Biochemist: How does a binder grip a site where acidic and basic side chains crowd around exposed hydrophobic ones? That is the problem on YybR, a putative HTH-type transcriptional regulator from Methanobrevibacter.

The target sequence is: MNNDKKAGKCPMELAMELISRKWVIQILRDMFFRKKRFNEFKDGKSNLSNKVLSNCLKEMEENGLISRNSDENNQSIDYTLTDKGKKLNKVIYELAMFTLTTDLGNDFYDDETKIELENIFKNTLINNY

The starting nanobody is: AVQLQASGGGFVQPGGSLRLSCAASGFRFRLRDMGWFRQAPGKEREFVSYISAFSGNTYYEDSVKGRFTISRDNSKNTVYLQMNSLRAEDTATYYCAAVPMYTGSSDEENYDYWGQGTQVTVSS

Predicted starting complex, target first:
């Protein structure tokens, strides 16, 4: 007998249960940009230990956001987005645009860099989907 | 026109060292992540290393980690691969490649500009 009861939750609360864990959104971003190897996800995440990353990837797989794949030809393990995970493309895009179109990014990016980043995120997350 | 000119290859004994260079032109080098790939005869091209334009963070394929060092010099528009403790299995044509910043990865399909390669041969 299963006692799973879900109070009437806002759709945002259901989504946040999957994506609010630290690193999940950043790892999803990395996979949209075709990073696929375990150690690639550590780039730019100074406090991300192997244990935390392993647990995060396992949970993301259990939630149906990513797949863990063995490459038949070179015996490596790759992580990729599922169709469900790919539906978060616009969330990642709008988070990046918030930084690039407000003053939040002004200490980090000159105008030329902002334009380049806007084009990169649009092409990868919007024009390809 | 975009050019990536790889150089510094050659013949070396096992345990020796080489330093590859890749001089870039025709694009904003400081706005590009840079990578090295290699291809042995009869094999698929494989990832070696990349370096982030903005953070300077580096990533290495496991078999070269600790032996190879990628670096960049924005004033010379050049990326380097220092290869130490070379082994016979490192014999390949080495290619540099470029991709927009924040998009460097081990996936060669990300890279939009490619050099013509330089040959490295490690033989006893």
């Amino acid at each position: 007998m299963n006692n799973d009861k879900k109070a009437g939750k806002c759709p945002m609360e259901l989504a946040m249960e999957l994506i609010s864990r630290k690193w999940v959104i950043q790892i999803l971003r990395d996979m949209f940009f075709r990073k696929k190897r375990f150690n690639e996800f550590k780039d730019g995440k100074s406090n991300l230990s192997n244990k935390v990353l392993s647990n995060c990837l396992k949970e993301m797989e259990e939630n149906g956001l990513i797949s863990r794949n063995s490459d038949e030809n070179n015996q490596s393990i790759d992580y990729t987005l599922t169709d469900k995970g790919k539906k978060l493309n616009k969330v990642i895009y709008e988070l990046a645009m918030f930084t690039l179109t407000t003053d939040l990014g002004n200490d980090f990016y000159d105008d030329e860099t902002k334009i380049e980043l806007e084009n990169i995120f649009k092409n990868t997350l919007i024009n390809n989907y | 026109a975009v050019q990536l000119q790889a150089s510094g290859g050659g013949f070396v004994q096992p345990g020796g060292s080489l330093r590859l260079s890749c001089a870039a032109s025709g694009f904003r080098f400081r706005l590009r992540d840079m990578g090295w790939f290699r291809q042995a005869p009869g094999k698929e091209r494989e990832f070696v290393s990349y370096i982030s334009a903005f953070s300077g963070n580096t990533y290495y394929e496991d078999s070269v980690k600790g032996r190879f060092t990628i670096s960049r010099d924005n004033s010379k528009n050049t990326v380097y691969l220092q290869m130490n403790s070379l082994r016979a299995e490192d014999t390949a044509t080495y290619y540099c490649a470029a991709v927009p910043m924040y998009t460097g990865s081990s996936d060669e399909e990300n890279y939009d500009y490619w050099g013509q390669g330089t040959q490295v041969t490690v033989s006893s």

Structural biologist: It has to cover nonpolar surface while leaving charged groups a partner or access to water. All the structures and binding outcomes here come from computation, not measurement. Numbering runs sequentially along each chain, with no antibody scheme.

Biochemist: Call the best design so far the parent. Does Arg30Asn with Asn110Asp improve complementarity with the target?

Structural biologist: No, predicted binding worsens. In the parent, Arg30 in CDR1 forms salt bridges with target Asp110 and Glu112, while binder Asn110 in CDR3 hydrogen-bonds to the target's Phe33 backbone and rests against its Arg34. The mutant has no reliable pose, and either substitution could be responsible.

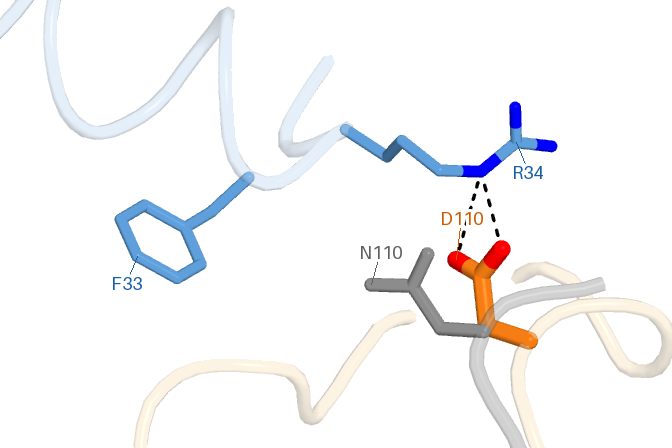
Asn110Asp near target Phe33 and Arg34, with the old side chain gray, the new one orange and target residues blue. These views use one predicted model apiece and draw its polar contacts as dashes; only those that persist from model to model count as bonds in the text.

Biochemist: Where does Glu109Arg stand relative to the parent?

Structural biologist: About level in predicted binding, so it isn't kept. This CDR3 position trades a salt bridge with target Arg34 for a like charge nearby, and binder Arg28 gains packing against target Glu112. That bridge apparently contributes little.

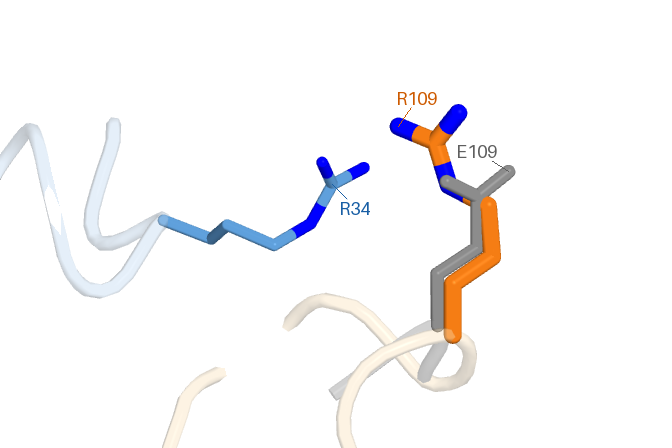
Glu109Arg beside target Arg34.

Biochemist: Describe the binding consequence of Gly104Asp.

Structural biologist: Decline, and a large one, as modelled. Binder Gly104 in CDR3 only grazes target Lys35, and the mutant cannot be placed with confidence. The loop may need glycine's small size or backbone freedom.

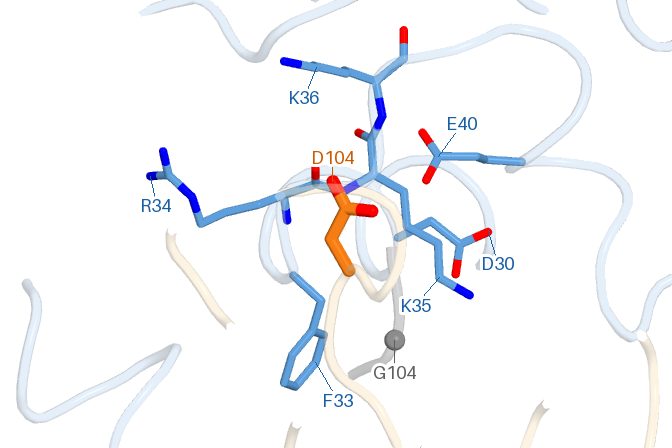
Gly104Asp laid onto the parent's pose, with target Asp30, Phe33, Arg34, Lys35, Lys36 and Glu40.

Biochemist: Should I prioritize Tyr59Arg with Pro100Met?

Structural biologist: No particular reason; predicted binding is about unchanged, and the parent stays. Tyr59 in CDR2 lies against target Asn39 and Glu40, whereas arginine just brushes Glu40. Methionine in CDR3 keeps proline's contact with target Ile120 and adds Phe33. The pose shifts, making some hydrogen bonds and breaking others, so gains and losses may cancel.

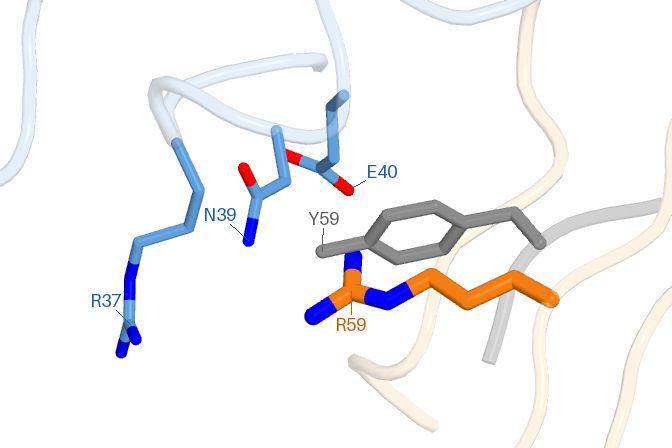
Tyr59Arg with target Arg37, Asn39 and Glu40.

Biochemist: Does Arg28Ile make this a better binder?

Structural biologist: Yes, it is predicted to be far better, and becomes the parent. This CDR1 position gives up a salt bridge with target Glu112, but isoleucine packs along the target helix at Glu112, Thr113 and Glu116, and its backbone hydrogen-bonds to Glu116. The pose shifts, bringing binder Leu31 onto target Leu117 and Ile120. Even glutamates offer nonpolar methylene groups, and the added packing probably outweighs the lost ion pair.

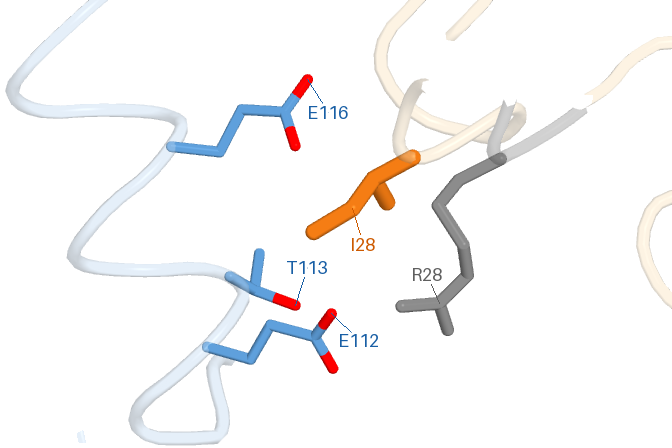
Arg28Ile with target Glu112, Thr113 and Glu116.

Biochemist: Does Ser52Asn with Met101Pro improve the fit at the interface?

Structural biologist: No, computed binding worsens greatly. Met101 in CDR3 covers target Leu117, Ile120 and Phe121; proline reaches only Ile120. Position 52 in CDR2 keeps its hydrogen bond to target Asp43, but binder Ser55 and Asn57 lose theirs. Either loss could matter, as could proline's backbone constraint.

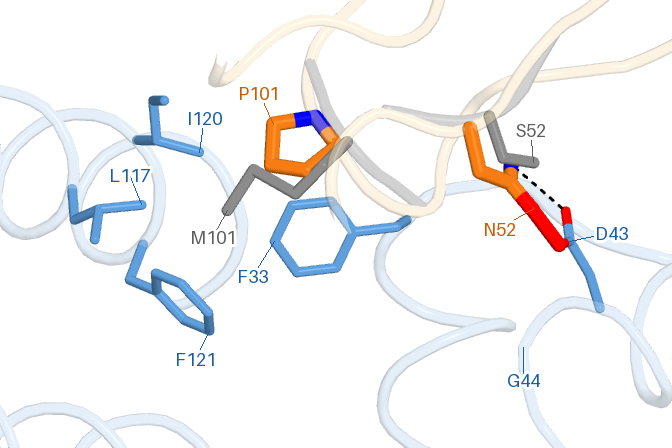
Met101Pro and Ser52Asn with target Phe33, Asp43, Gly44, Leu117, Ile120 and Phe121.

Biochemist: How does Asn110Ser compare with the parent?

Structural biologist: It is predicted to fall behind. Binder Asn110 now hydrogen-bonds with target Arg34, while the shorter serine scarcely reaches that residue or Phe33. The pose moves and binder Leu31 leaves target Leu117 and Ile120, suggesting that asparagine helps seat the nanobody.

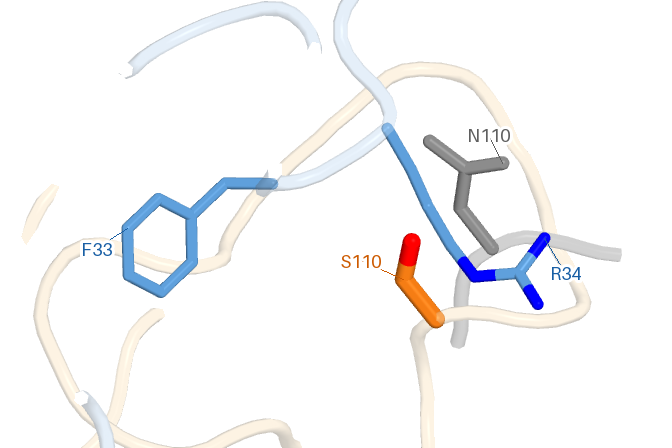
Asn110Ser beside target Phe33 and Arg34.

Biochemist: What effect does Tyr102Asn have on binding?

Structural biologist: None to speak of in the prediction, so tyrosine stays. Tyr102 in CDR3 contacts target Arg29 and Phe33. Asparagine retains only Phe33, and binder Thr103 loses its hydrogen bond to that residue's backbone. The ring seems dispensable in this parent.

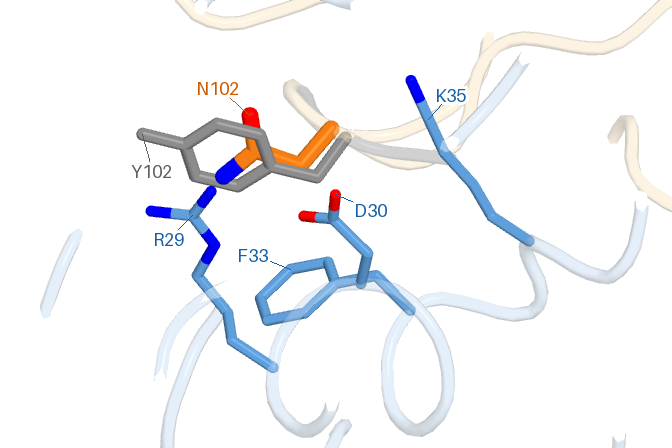
Tyr102Asn with target Arg29, Asp30, Phe33 and Lys35.

Biochemist: Should Thr103Leu be high on my list to make?

Structural biologist: No, deprioritize it; expected binding falls sharply. Thr103 in CDR3 hydrogen-bonds to the target's Phe33 backbone and nestles against Phe33 and Arg34. Leucine, lacking a hydroxyl, contacts target Phe33 and Ile120 in a shifted pose that costs binder Ile28 and Leu31 some packing. A small polar residue probably fits better here.

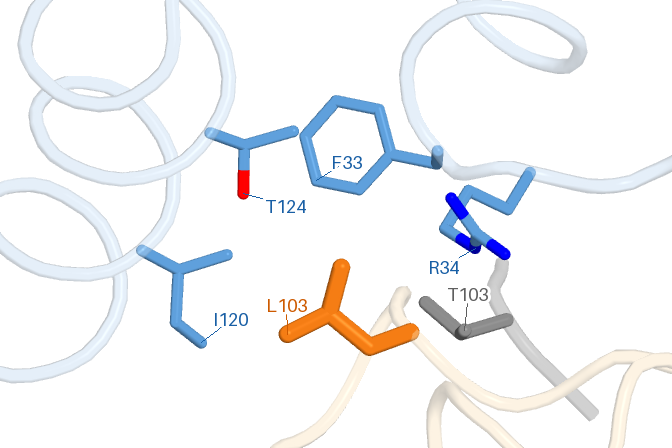
Thr103Leu with target Phe33, Arg34, Ile120 and Thr124.

Biochemist: Is the Ile28Thr mutant a better binder?

Structural biologist: No, a worse one, as modelled. Isoleucine spans target Glu112, Thr113 and Glu116; threonine touches only Glu116 and loses the backbone hydrogen bond. Both are beta-branched, so isoleucine's larger nonpolar surface is the likely difference.

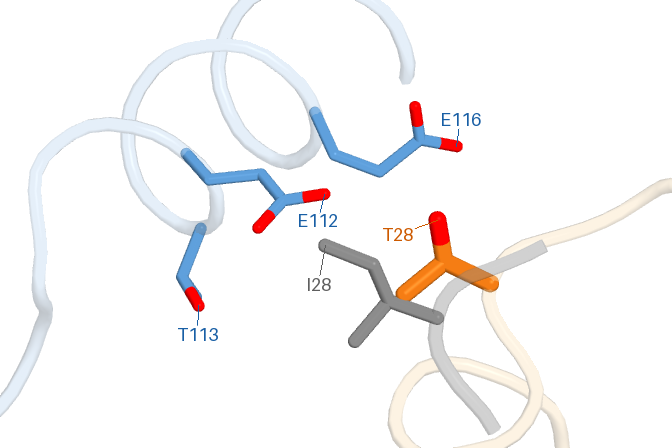
Ile28Thr with target Glu112, Thr113 and Glu116.

Biochemist: Does Arg32Tyr improve complementarity?

Structural biologist: Yes, predicted binding improves, and this mutant becomes the parent. Arg32 in CDR1 forms a salt bridge with target Glu116. Tyrosine hydrogen-bonds to the same glutamate and also leans on target Ile120, so it plausibly suits this border between polar and hydrophobic surface.

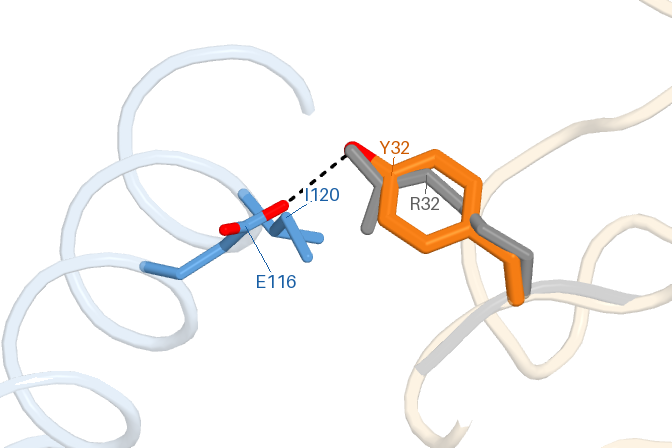
Arg32Tyr with target Glu116 and Ile120.

Biochemist: Where does Asp107Gly with Asn110Tyr stand?

Structural biologist: Far behind the parent in computed binding. Asp107 in CDR3 pairs with target Lys36 and Arg37, despite nearby Glu40, while glycine holds no lasting contact. Binder Asn110 only skims target Arg34 in this parent, and tyrosine packs against it. I suspect the lost salt bridges, though the substitutions aren't separated.

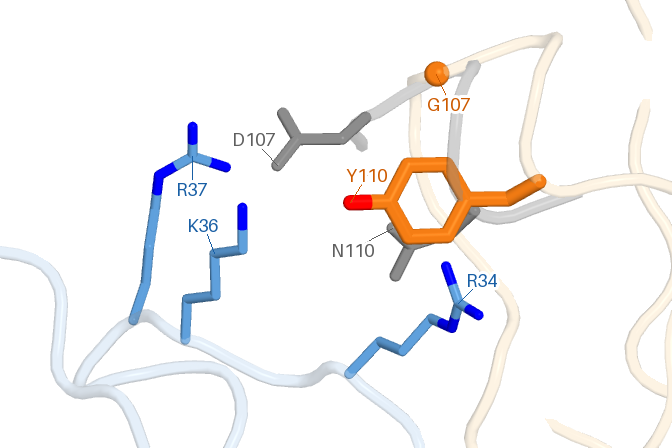
Asn110Tyr and Asp107Gly with target Arg34, Lys36 and Arg37.

Biochemist: Give me a verdict on the consequence of Ile28Lys.

Structural biologist: Decline, by prediction. Lysine keeps isoleucine's packing against target Glu112 and Glu116 and the backbone hydrogen bond to Glu116, so the contacts don't explain the drop.

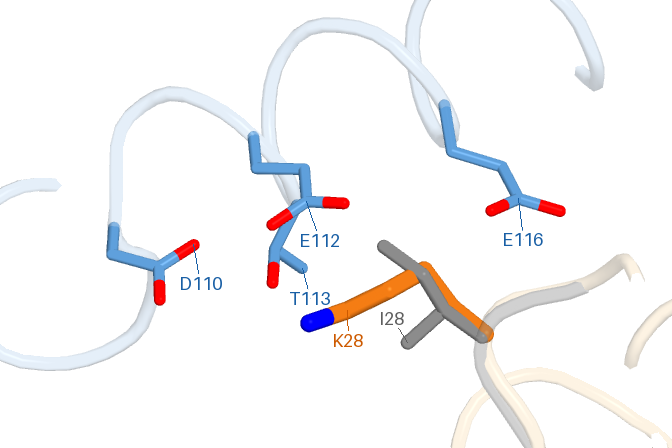
Ile28Lys with target Asp110, Glu112, Thr113 and Glu116.

Biochemist: Does Ser52His with Tyr102Gln deserve priority?

Structural biologist: No, modelled binding falls steeply. Histidine loses serine's hydrogen bond to target Asp43, and binder Ser55 and Asn57 lose theirs, although binder Tyr50 gains one. Glutamine keeps target Phe33 but not Arg29. Since asparagine is tolerated at 102 in an earlier parent, the bulky histidine is the likelier cause, though that is an inference.

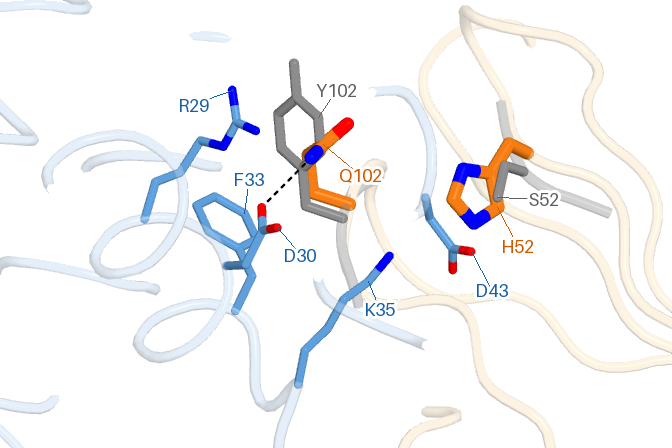
Tyr102Gln and Ser52His with target Arg29, Asp30, Phe33, Lys35 and Asp43.

Biochemist: Does Asp107Glu with Asp112Asn make a better binder?

Structural biologist: No, it is predicted to be worse. In CDR3, Asp107 forms salt bridges with target Lys36 and Arg37, and binder Asp112 with target Arg34. Neither replacement maintains a contact. Glutamate preserves the charge, so length may matter at 107, but removing the charge at 112 could also account for the result.

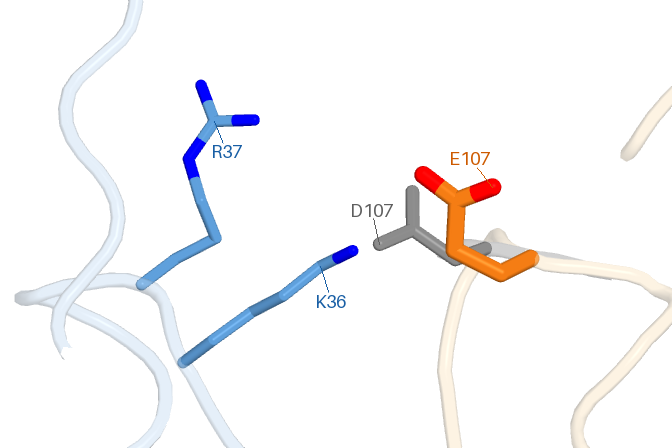
Asp107Glu beside target Lys36 and Arg37.

Biochemist: Does Tyr102Phe with Tyr111Trp improve complementarity?

Structural biologist: Yes, computed binding improves, and both are kept. Phenylalanine retains tyrosine's contacts with target Arg29 and Phe33, adding Phe121 and a backbone hydrogen bond to Lys35. Binder Phe54 gains target Gly44, while binder Met101 loses its hydrophobic contacts. Neither residue at CDR3 position 111 steadily touches the target, but tryptophan might shape the loop, so the credit belongs to the pair.

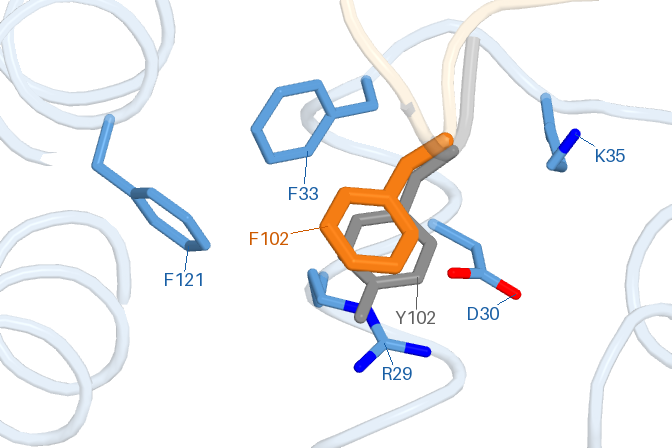
Tyr102Phe with target Arg29, Asp30, Phe33, Lys35 and Phe121.

Biochemist: Which design ranks best overall?

Structural biologist: The one carrying Arg28Ile, Arg32Tyr, Tyr102Phe and Tyr111Trp. It is predicted to bind far better than the start, with a confidently modelled interface.

Its sequence is: AVQLQASGGGFVQPGGSLRLSCAASGFIFRLYDMGWFRQAPGKEREFVSYISAFSGNTYYEDSVKGRFTISRDNSKNTVYLQMNSLRAEDTATYYCAAVPMFTGSSDEENWDYWGQGTQVTVSS

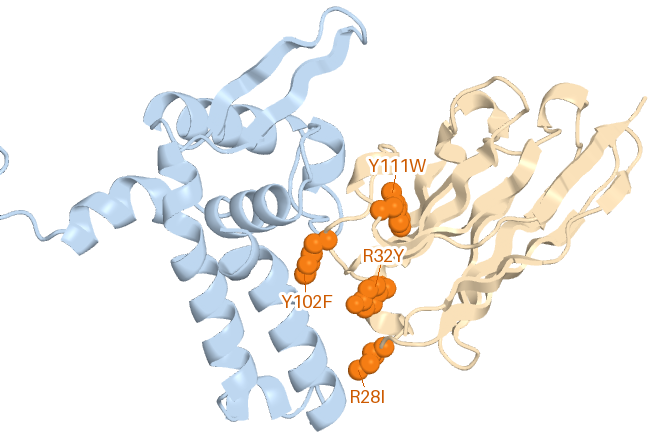
The final complex, with the target pale blue, the binder pale orange and side chains that differ from the start as orange spheres.

Biochemist: So what does this target want from a binder?

Structural biologist: The predictions favor nonpolar packing along the target helix from Glu112 to Phe121, despite its acidic residues. On the binder, that means isoleucine at 28 over arginine, lysine or threonine, with Leu31 alongside and tyrosine at 32 to hydrogen-bond with target Glu116. Binder Phe102, favored together with Trp111, reaches target Phe33 and Phe121.

For the target's loops, they favor compact polar partners: binder Ser52 and Ser55 for target Asp43, binder Asn110 for the target's Arg34 backbone, and binder Asp107 and Asp112 for the target's basic side chains. They argue against aspartate in place of binder Gly104, leucine in place of Thr103 and serine in place of Asn110. Less certainly, because those substitutions come in pairs, they also disfavor enlarging Ser52, putting proline at 101, or replacing Arg30 or those two aspartates.